Client: A phenylalanine just short of the chain's end stands out in this site on my target, a HIT family protein.

The target sequence is: MNDTIRKFGYPDSTVKEFTNWIILLRPHQLTLGSLVLVCKEPATAFSAVSTEAFAELRQVTTQVERGLQGAFRYDKINYLMLMMVDPHVHFHVVPRYGQERTFEGQKFYDYAWPGPPDFSRGNQTTEETNRAILAHLKAFY

My starting nanobody is: EVQLVESGGGLVQTGDSLRLSCAASGSIVSEAVMAWFRQAPGKQRELVARVSPEGSTGYADFAKVRFTISRDTAKQTVYLQMSSLRPEDTAVYYCAVLYGPDTYWGQGTQVTVSS

Here is the predicted structure of the unmutated complex.
Amino acid sequence: MNDTIRKFGYPDSTVKEFTNWIILLRPHQLTLGSLVLVCKEPATAFSAVSTEAFAELRQVTTQVERGLQGAFRYDKINYLMLMMVDPHVHFHVVPRYGQERTFEGQKFYDYAWPGPPDFSRGNQTTEETNRAILAHLKAFY
Amino acid sequence: EVQLVESGGGLVQTGDSLRLSCAASGSIVSEAVMAWFRQAPGKQRELVARVSPEGSTGYADFAKVRFTISRDTAKQTVYLQMSSLRPEDTAVYYCAVLYGPDTYWGQGTQVTVSS
């Protein structure tokens, strides 16, 4: 378990755990259902990830996409590998919406649509709302 | 419009089995996850089991061994087979249809397990 995984709130934020990857709920909800997909390996460069972890990505991304589509019916999905602050291999997974979504009475927006995600602007959520988002997501994984 | 009709609840004894049914109607049901939740007095509503349109199932830890969810796609009906019932299973059981961010709830059916 690398430090990037712990920083994103493992184990409490876990949506689903795979052999080589973990899907975590992103604490700052850029858009409704924003996730972090983290490699469990200590690799700090994408090309240094093992063959086994690369092979598993097919299954992992299929399940990410099916689960988010079922849970929130996004219009597009973005995977962003930045690694500017947190050094281990990970993606910000950002479902994208052309129109607002309502979840448990709160409206969620994609403020940057149709442009790239804006990491400085997202939806304000409480810990309670994040727990509800996580619980909802788990029903689709 | 989604409509849910639950049945099968009742009073049973410890160790008994019970089967809950939920018939769903509405155009979105074939694409939705169907699920059972329960709520005991003074507690929050909690997931018991869910089944995807494709038939993939998931269970809460307390339900994994004793409960089975199944889905009849032709009738758009979800079932919860409960075995080896215990007093702590006493709750109102709710059928749910989960479609995107929206959740549709049934009225609930009471299950009471006497010791």

Consultant: That is the target's F140, and the binder's V33 in CDR1 and L98 in CDR3 both rest against it. All structures and binding effects here are computed, not measured. Each mutant is built on and compared with the reference, the best design so far.

Client: What is expected of V33P/R50I? V33 touches target F140, while the binder's R50, in CDR2, hydrogen-bonds to the backbone of target A139 and Y141.

Consultant: Binding is likely impaired relative to the reference. The mutant cannot be placed reliably, so its contacts are unknown. Proline may distort CDR1, and isoleucine may suit those polar backbone groups poorly.

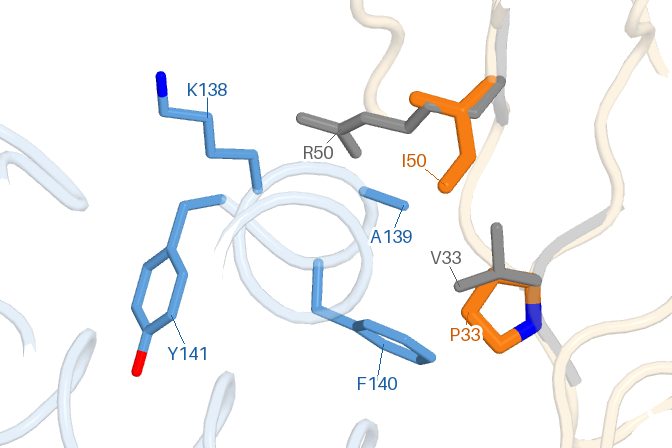
V33P/R50I overlaid on the reference pose near target A139, F140 and Y141, with old side chains gray, new ones orange and target residues blue. Throughout, dashed lines are the polar contacts of just the one model drawn; the text goes by what most predictions agree on, which may be fewer bonds.

Client: Does binding get worse or better with R50G/L98I? R50 bonds to the target's tail, and L98 lies against target F140.

Consultant: Worse, most likely, with no dependable pose. Glycine may loosen CDR2, or isoleucine, which branches closer to the backbone than leucine, may fit the ring less well.

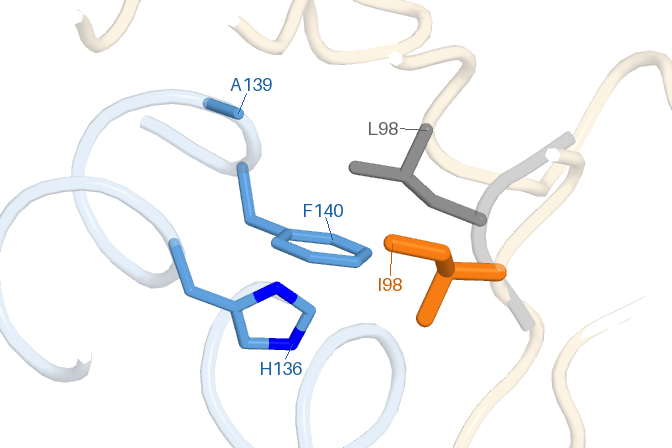
L98I beside target H136, A139 and F140.

Client: What happens if I introduce Y99L/G100S in CDR3? Y99 leans on target R73, and G100 hydrogen-bonds through its backbone to target G70 and H136.

Consultant: Predicted binding decreases, and the placement is uncertain. Leucine lacks a flat ring to lay against arginine, and serine may crowd a close backbone approach.

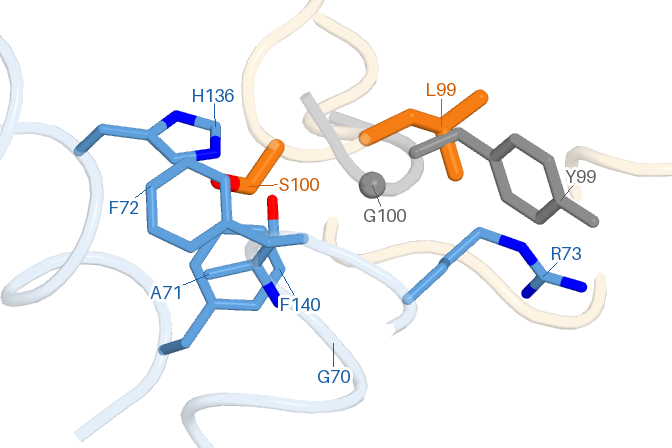
Y99L/G100S overlaid on the reference pose near target G70, R73 and H136.

Client: Characterise R50I/G100R. The old residues bond to the target's tail and to its G70 and H136, respectively.

Consultant: Impaired binding is predicted. No clear contacts emerge, but a long arginine may be hard to house in glycine's place, especially near the target's positively charged R73.

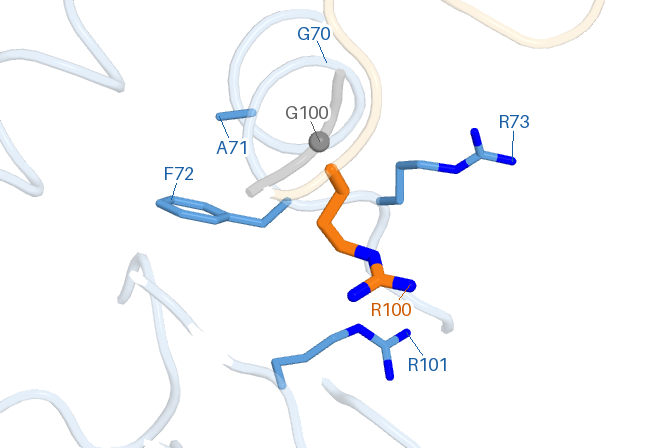
G100R beside target G70, F72 and R73.

Client: Say we make S52T/D102E. S52 in CDR2 has no stable contact, and D102 in CDR3 grazes target T102. Gain, loss or no real change?

Consultant: A predicted gain, so this becomes the reference. Neither new residue holds a steady contact with the target, so the contacts do not explain the benefit.

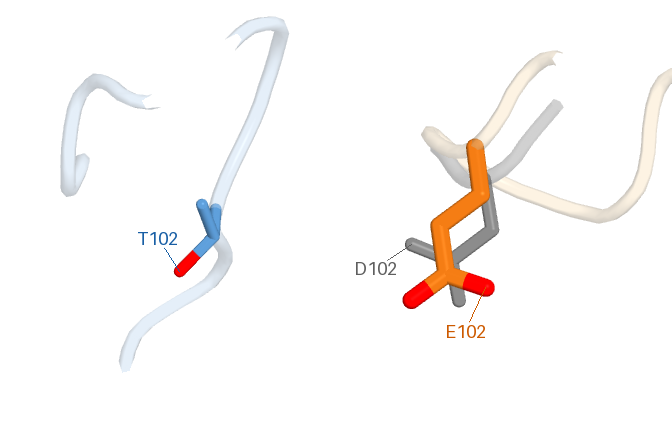
D102E beside target T102.

Client: Give me the expected outcome of R50G/G100I. R50 reaches target A139 and Y141, and G100 meets target G70 and H136.

Consultant: Likely much impaired relative to the reference. There is no trustworthy pose, though branched isoleucine could block the loop's approach or disfavor a bend that glycine allows. Its effect cannot be separated from that of R50G.

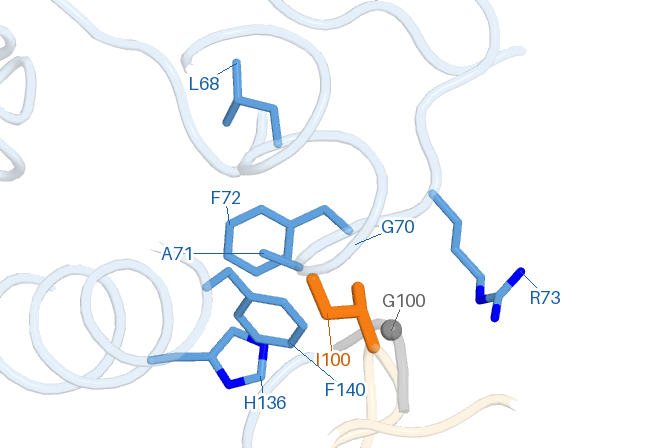
G100I overlaid on the reference pose near target G70, F72 and H136.

Client: Is L98W/T103H worse or better? In the reference, L98 touches target H136 and F140, while the binder's T103, also in CDR3, brushes that histidine.

Consultant: Much worse, most likely, and the binding geometry is unresolved. Tryptophan may be too large for the space leucine fills, with the new histidine adding bulk nearby.

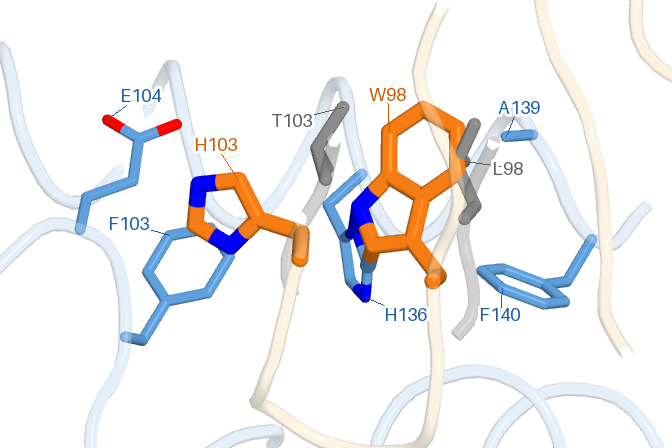
L98W/T103H beside target E104, H136 and F140.

Client: Suppose I introduce V33W/P101Y. V33 sits on target F140, and P101 in CDR3 on target F72. What happens?

Consultant: Predicted binding falls sharply, without a settled pose. Both target rings may prefer compact partners, and losing proline could also relax the shape of CDR3.

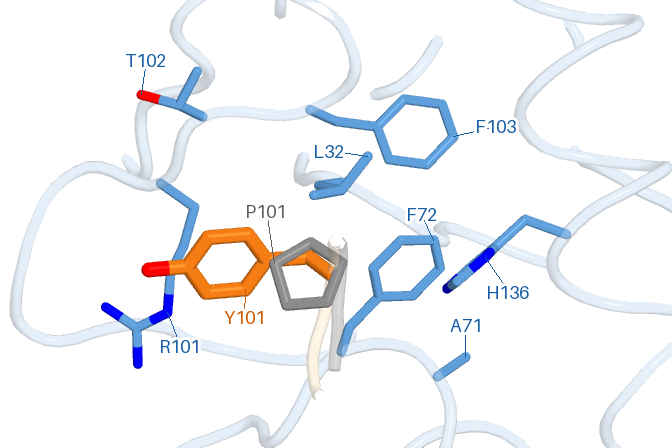
P101Y beside target A71, F72 and F103.

Client: How would you characterise V33D/L98W, which replaces both binder residues resting on target F140?

Consultant: Severely impaired binding is expected. The new contacts cannot be read, but aspartate would put a charge beside a hydrophobic ring, and tryptophan may again overfill the space.

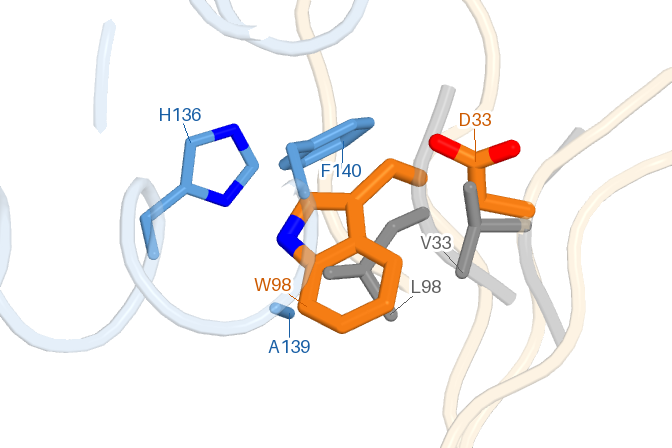
V33D/L98W overlaid on the reference pose near target H136, A139 and F140.

Client: Say we build V33F/R50W, altering the contact with target F140 and the bonds to the backbone on either side. Gain, loss or neither?

Consultant: A large predicted loss, with no reliable placement. Two big aromatic side chains may crowd the target's tail, although either alone might be responsible.

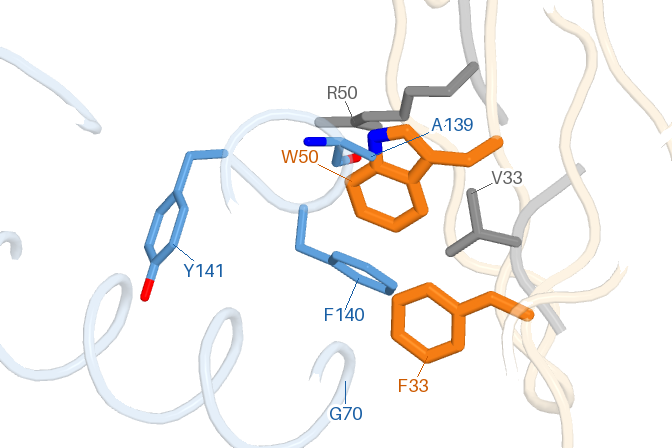
V33F/R50W beside target A139, F140 and Y141.

Client: What is the outlook for R50V/Y99W? R50 holds the target's tail, and Y99 lies along target R73.

Consultant: Predicted binding is far weaker than for the reference, and the arrangement is uncertain. Valine's side chain offers no hydrogen bonds, and tryptophan, though aromatic, may not fit as tyrosine does.

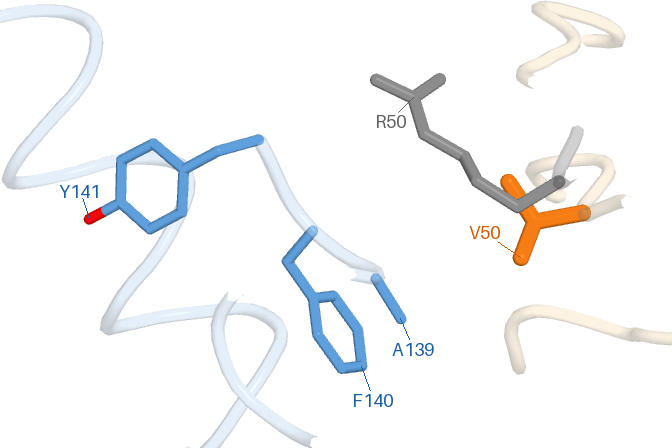
R50V beside target A139, F140 and Y141.

Client: Does L98W/G100L make binding worse or better? L98 contacts target H136 and F140, and G100 bonds to target G70 and H136.

Consultant: Far worse, most likely. No convincing pose is available, but both changes enlarge CDR3 where it runs close to the target, so crowding is plausible.

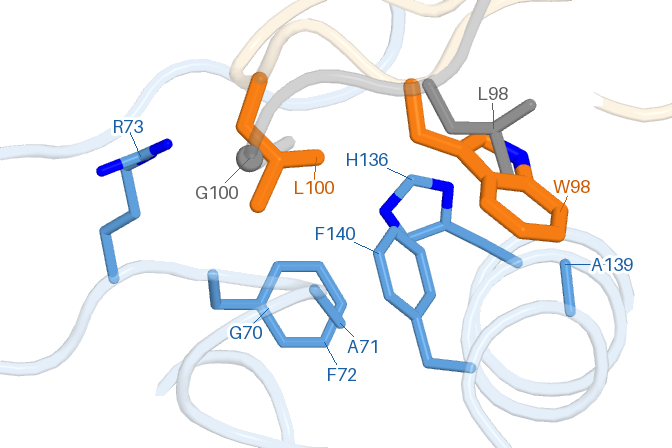
L98W/G100L overlaid on the reference pose near target G70, H136 and F140.

Client: What happens if I shrink both partners of target F140 with V33S/L98G?

Consultant: Expected binding drops steeply, and the mutant has no well-defined position. It probably strips the ring of hydrophobic cover. Together with the bulkier mutants, this suggests a preference for medium-sized aliphatic side chains here.

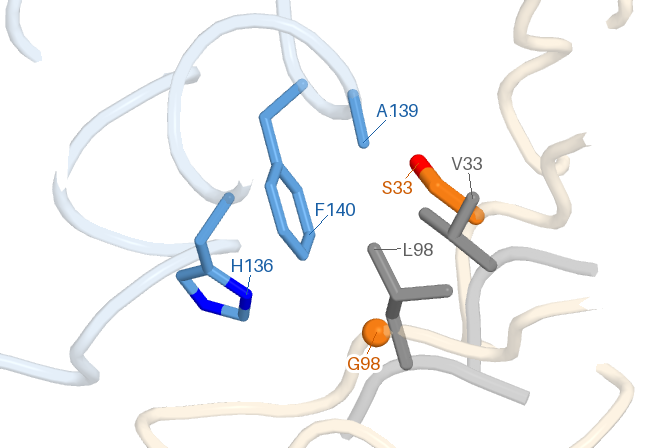
V33S/L98G beside target H136, A139 and F140.

Client: Characterise R50A/T103S. R50 bonds to target A139 and Y141, and T103 only skims target H136.

Consultant: Greatly improved binding is predicted, making this the reference. The binder's A50 still touches target A139, without the hydrogen bonds, and its S103 grazes target E104. Binder G100 loses its bond to target G70, but the framework joins in: F37, Q44 and L47 meet the target's A135, R131 and K138, respectively. The nanobody may settle differently and so broaden its interface, though neither change can be credited alone. The arginine is evidently dispensable here.

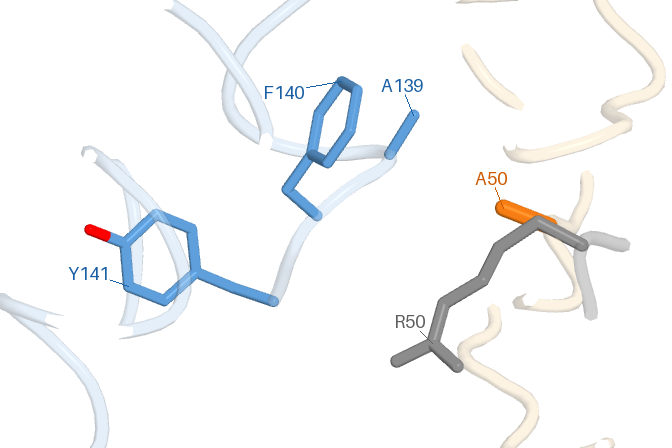
R50A beside target A139, F140 and Y141.

Client: Say we add A32S/A50R. A32 in CDR1 has no lasting contact, and A50 touches target A139. Gain, loss or no real change?

Consultant: A computed gain, and both changes are carried forward. R50 recovers its bonds to the backbone of target A139 and Y141, while S32 makes no steady contact. Those bonds plausibly explain the gain, which would point to T103S as the useful change in the previous mutant.

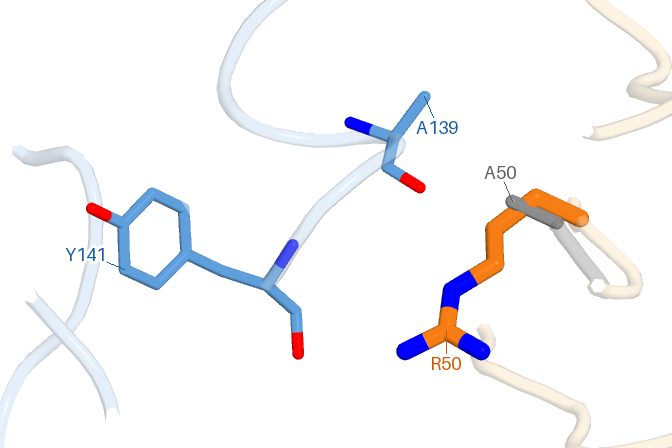
A50R beside target A139 and Y141.

Client: Report the expected outcome of R50F/Y99W. R50 has those restored bonds, and Y99 still rests on target R73.

Consultant: Likely strongly impaired relative to the reference. F50 lies against target A139 and Y141 without hydrogen bonding, and W99 keeps contact with target R73. Contact alone seems insufficient: phenylalanine may cover polar backbone groups without satisfying them, or tryptophan may fit less well.

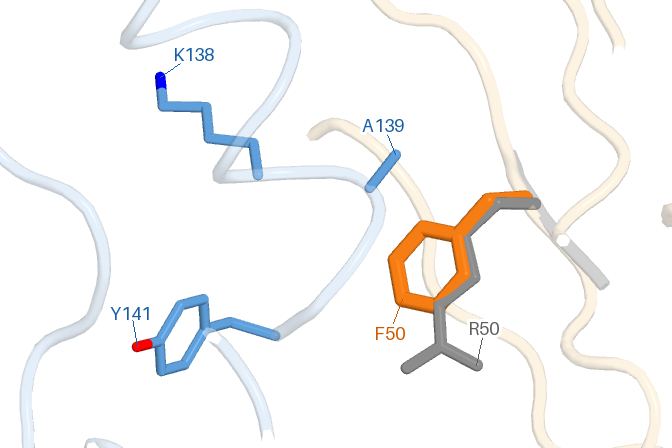
R50F beside target K138, A139 and Y141.

Client: Worse or better with Y99R/S103T? Y99 contacts target R73, and S103 lightly touches target E104.

Consultant: Much worse, most likely. R99 hardly reaches target R73, perhaps because like charges repel. T103 hydrogen-bonds to target H136, and binder G100 regains its bond to target G70, so extra hydrogen bonds do not guarantee a better prediction. Undoing the serine may also cost something.

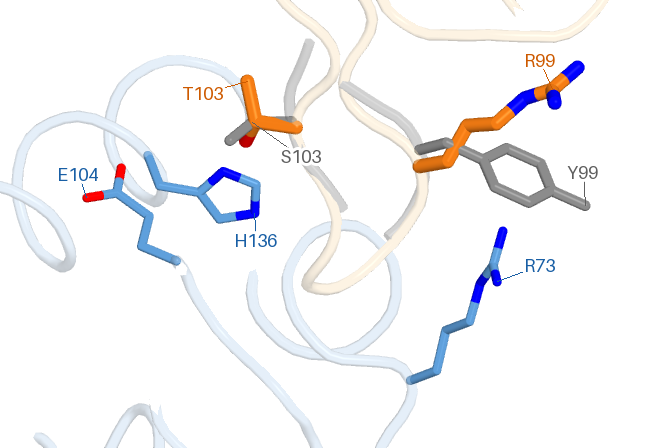
Y99R/S103T beside target R73, E104 and H136.

Client: What happens if I introduce R50L/Y99W, where the old residues engage the target's tail and its R73?

Consultant: Modelled binding decreases greatly, and no pose is secure. Leucine cannot replace arginine's hydrogen bonds. Y99W is also suspect, since every mutant carrying it fares badly, but it always comes with a change at binder position 50.

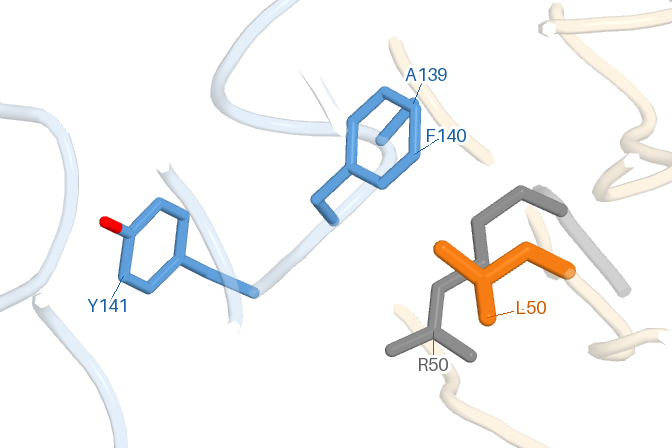
R50L beside target A139, F140 and Y141.

Client: Which design comes out best overall?

Consultant: The one carrying A32S/S52T/D102E/T103S. It is predicted to bind far better than the start, and its interface is modelled with confidence.

Its sequence is: EVQLVESGGGLVQTGDSLRLSCAASGSIVSESVMAWFRQAPGKQRELVARVTPEGSTGYADFAKVRFTISRDTAKQTVYLQMSSLRPEDTAVYYCAVLYGPESYWGQGTQVTVSS

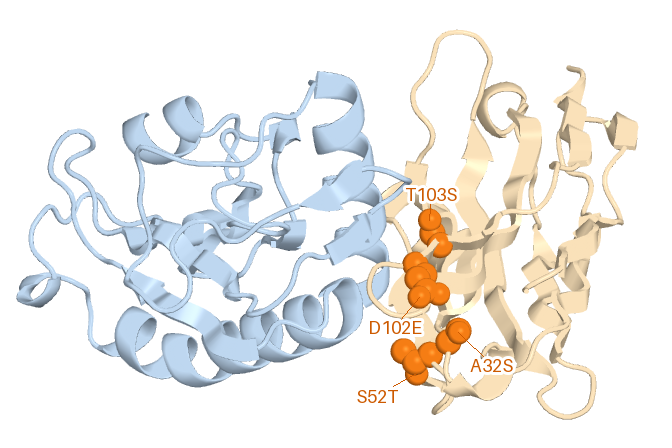
The whole final complex, with the target pale blue, the binder pale orange and side chains that differ from the start as orange spheres.

Client: So what does this target want from a binder?

Consultant: The predictions favor moderate hydrophobic side chains against the target's rings: binder V33 and L98 on F140, with that leucine also on H136, and binder P101 on F72. They favor tyrosine at binder position 99 against target R73, and glycine at 100, whose backbone bonds to target H136. At binder position 50, arginine suits the backbone of the target's tail, although alanine is tolerated alongside T103S.

Serine at binder position 103 accompanies a wider interface, with framework F37, Q44 and L47 lying along the target helix from R131 to A139. All the retained changes are modest ones at positions that start with little or no contact.

The predictions argue against bulky, charged or very small partners for target F140, any side chain at binder position 100, larger hydrophobic residues at 50, and replacing the binder's Y99. Because every mutant pairs two changes, these single-position preferences remain inferences.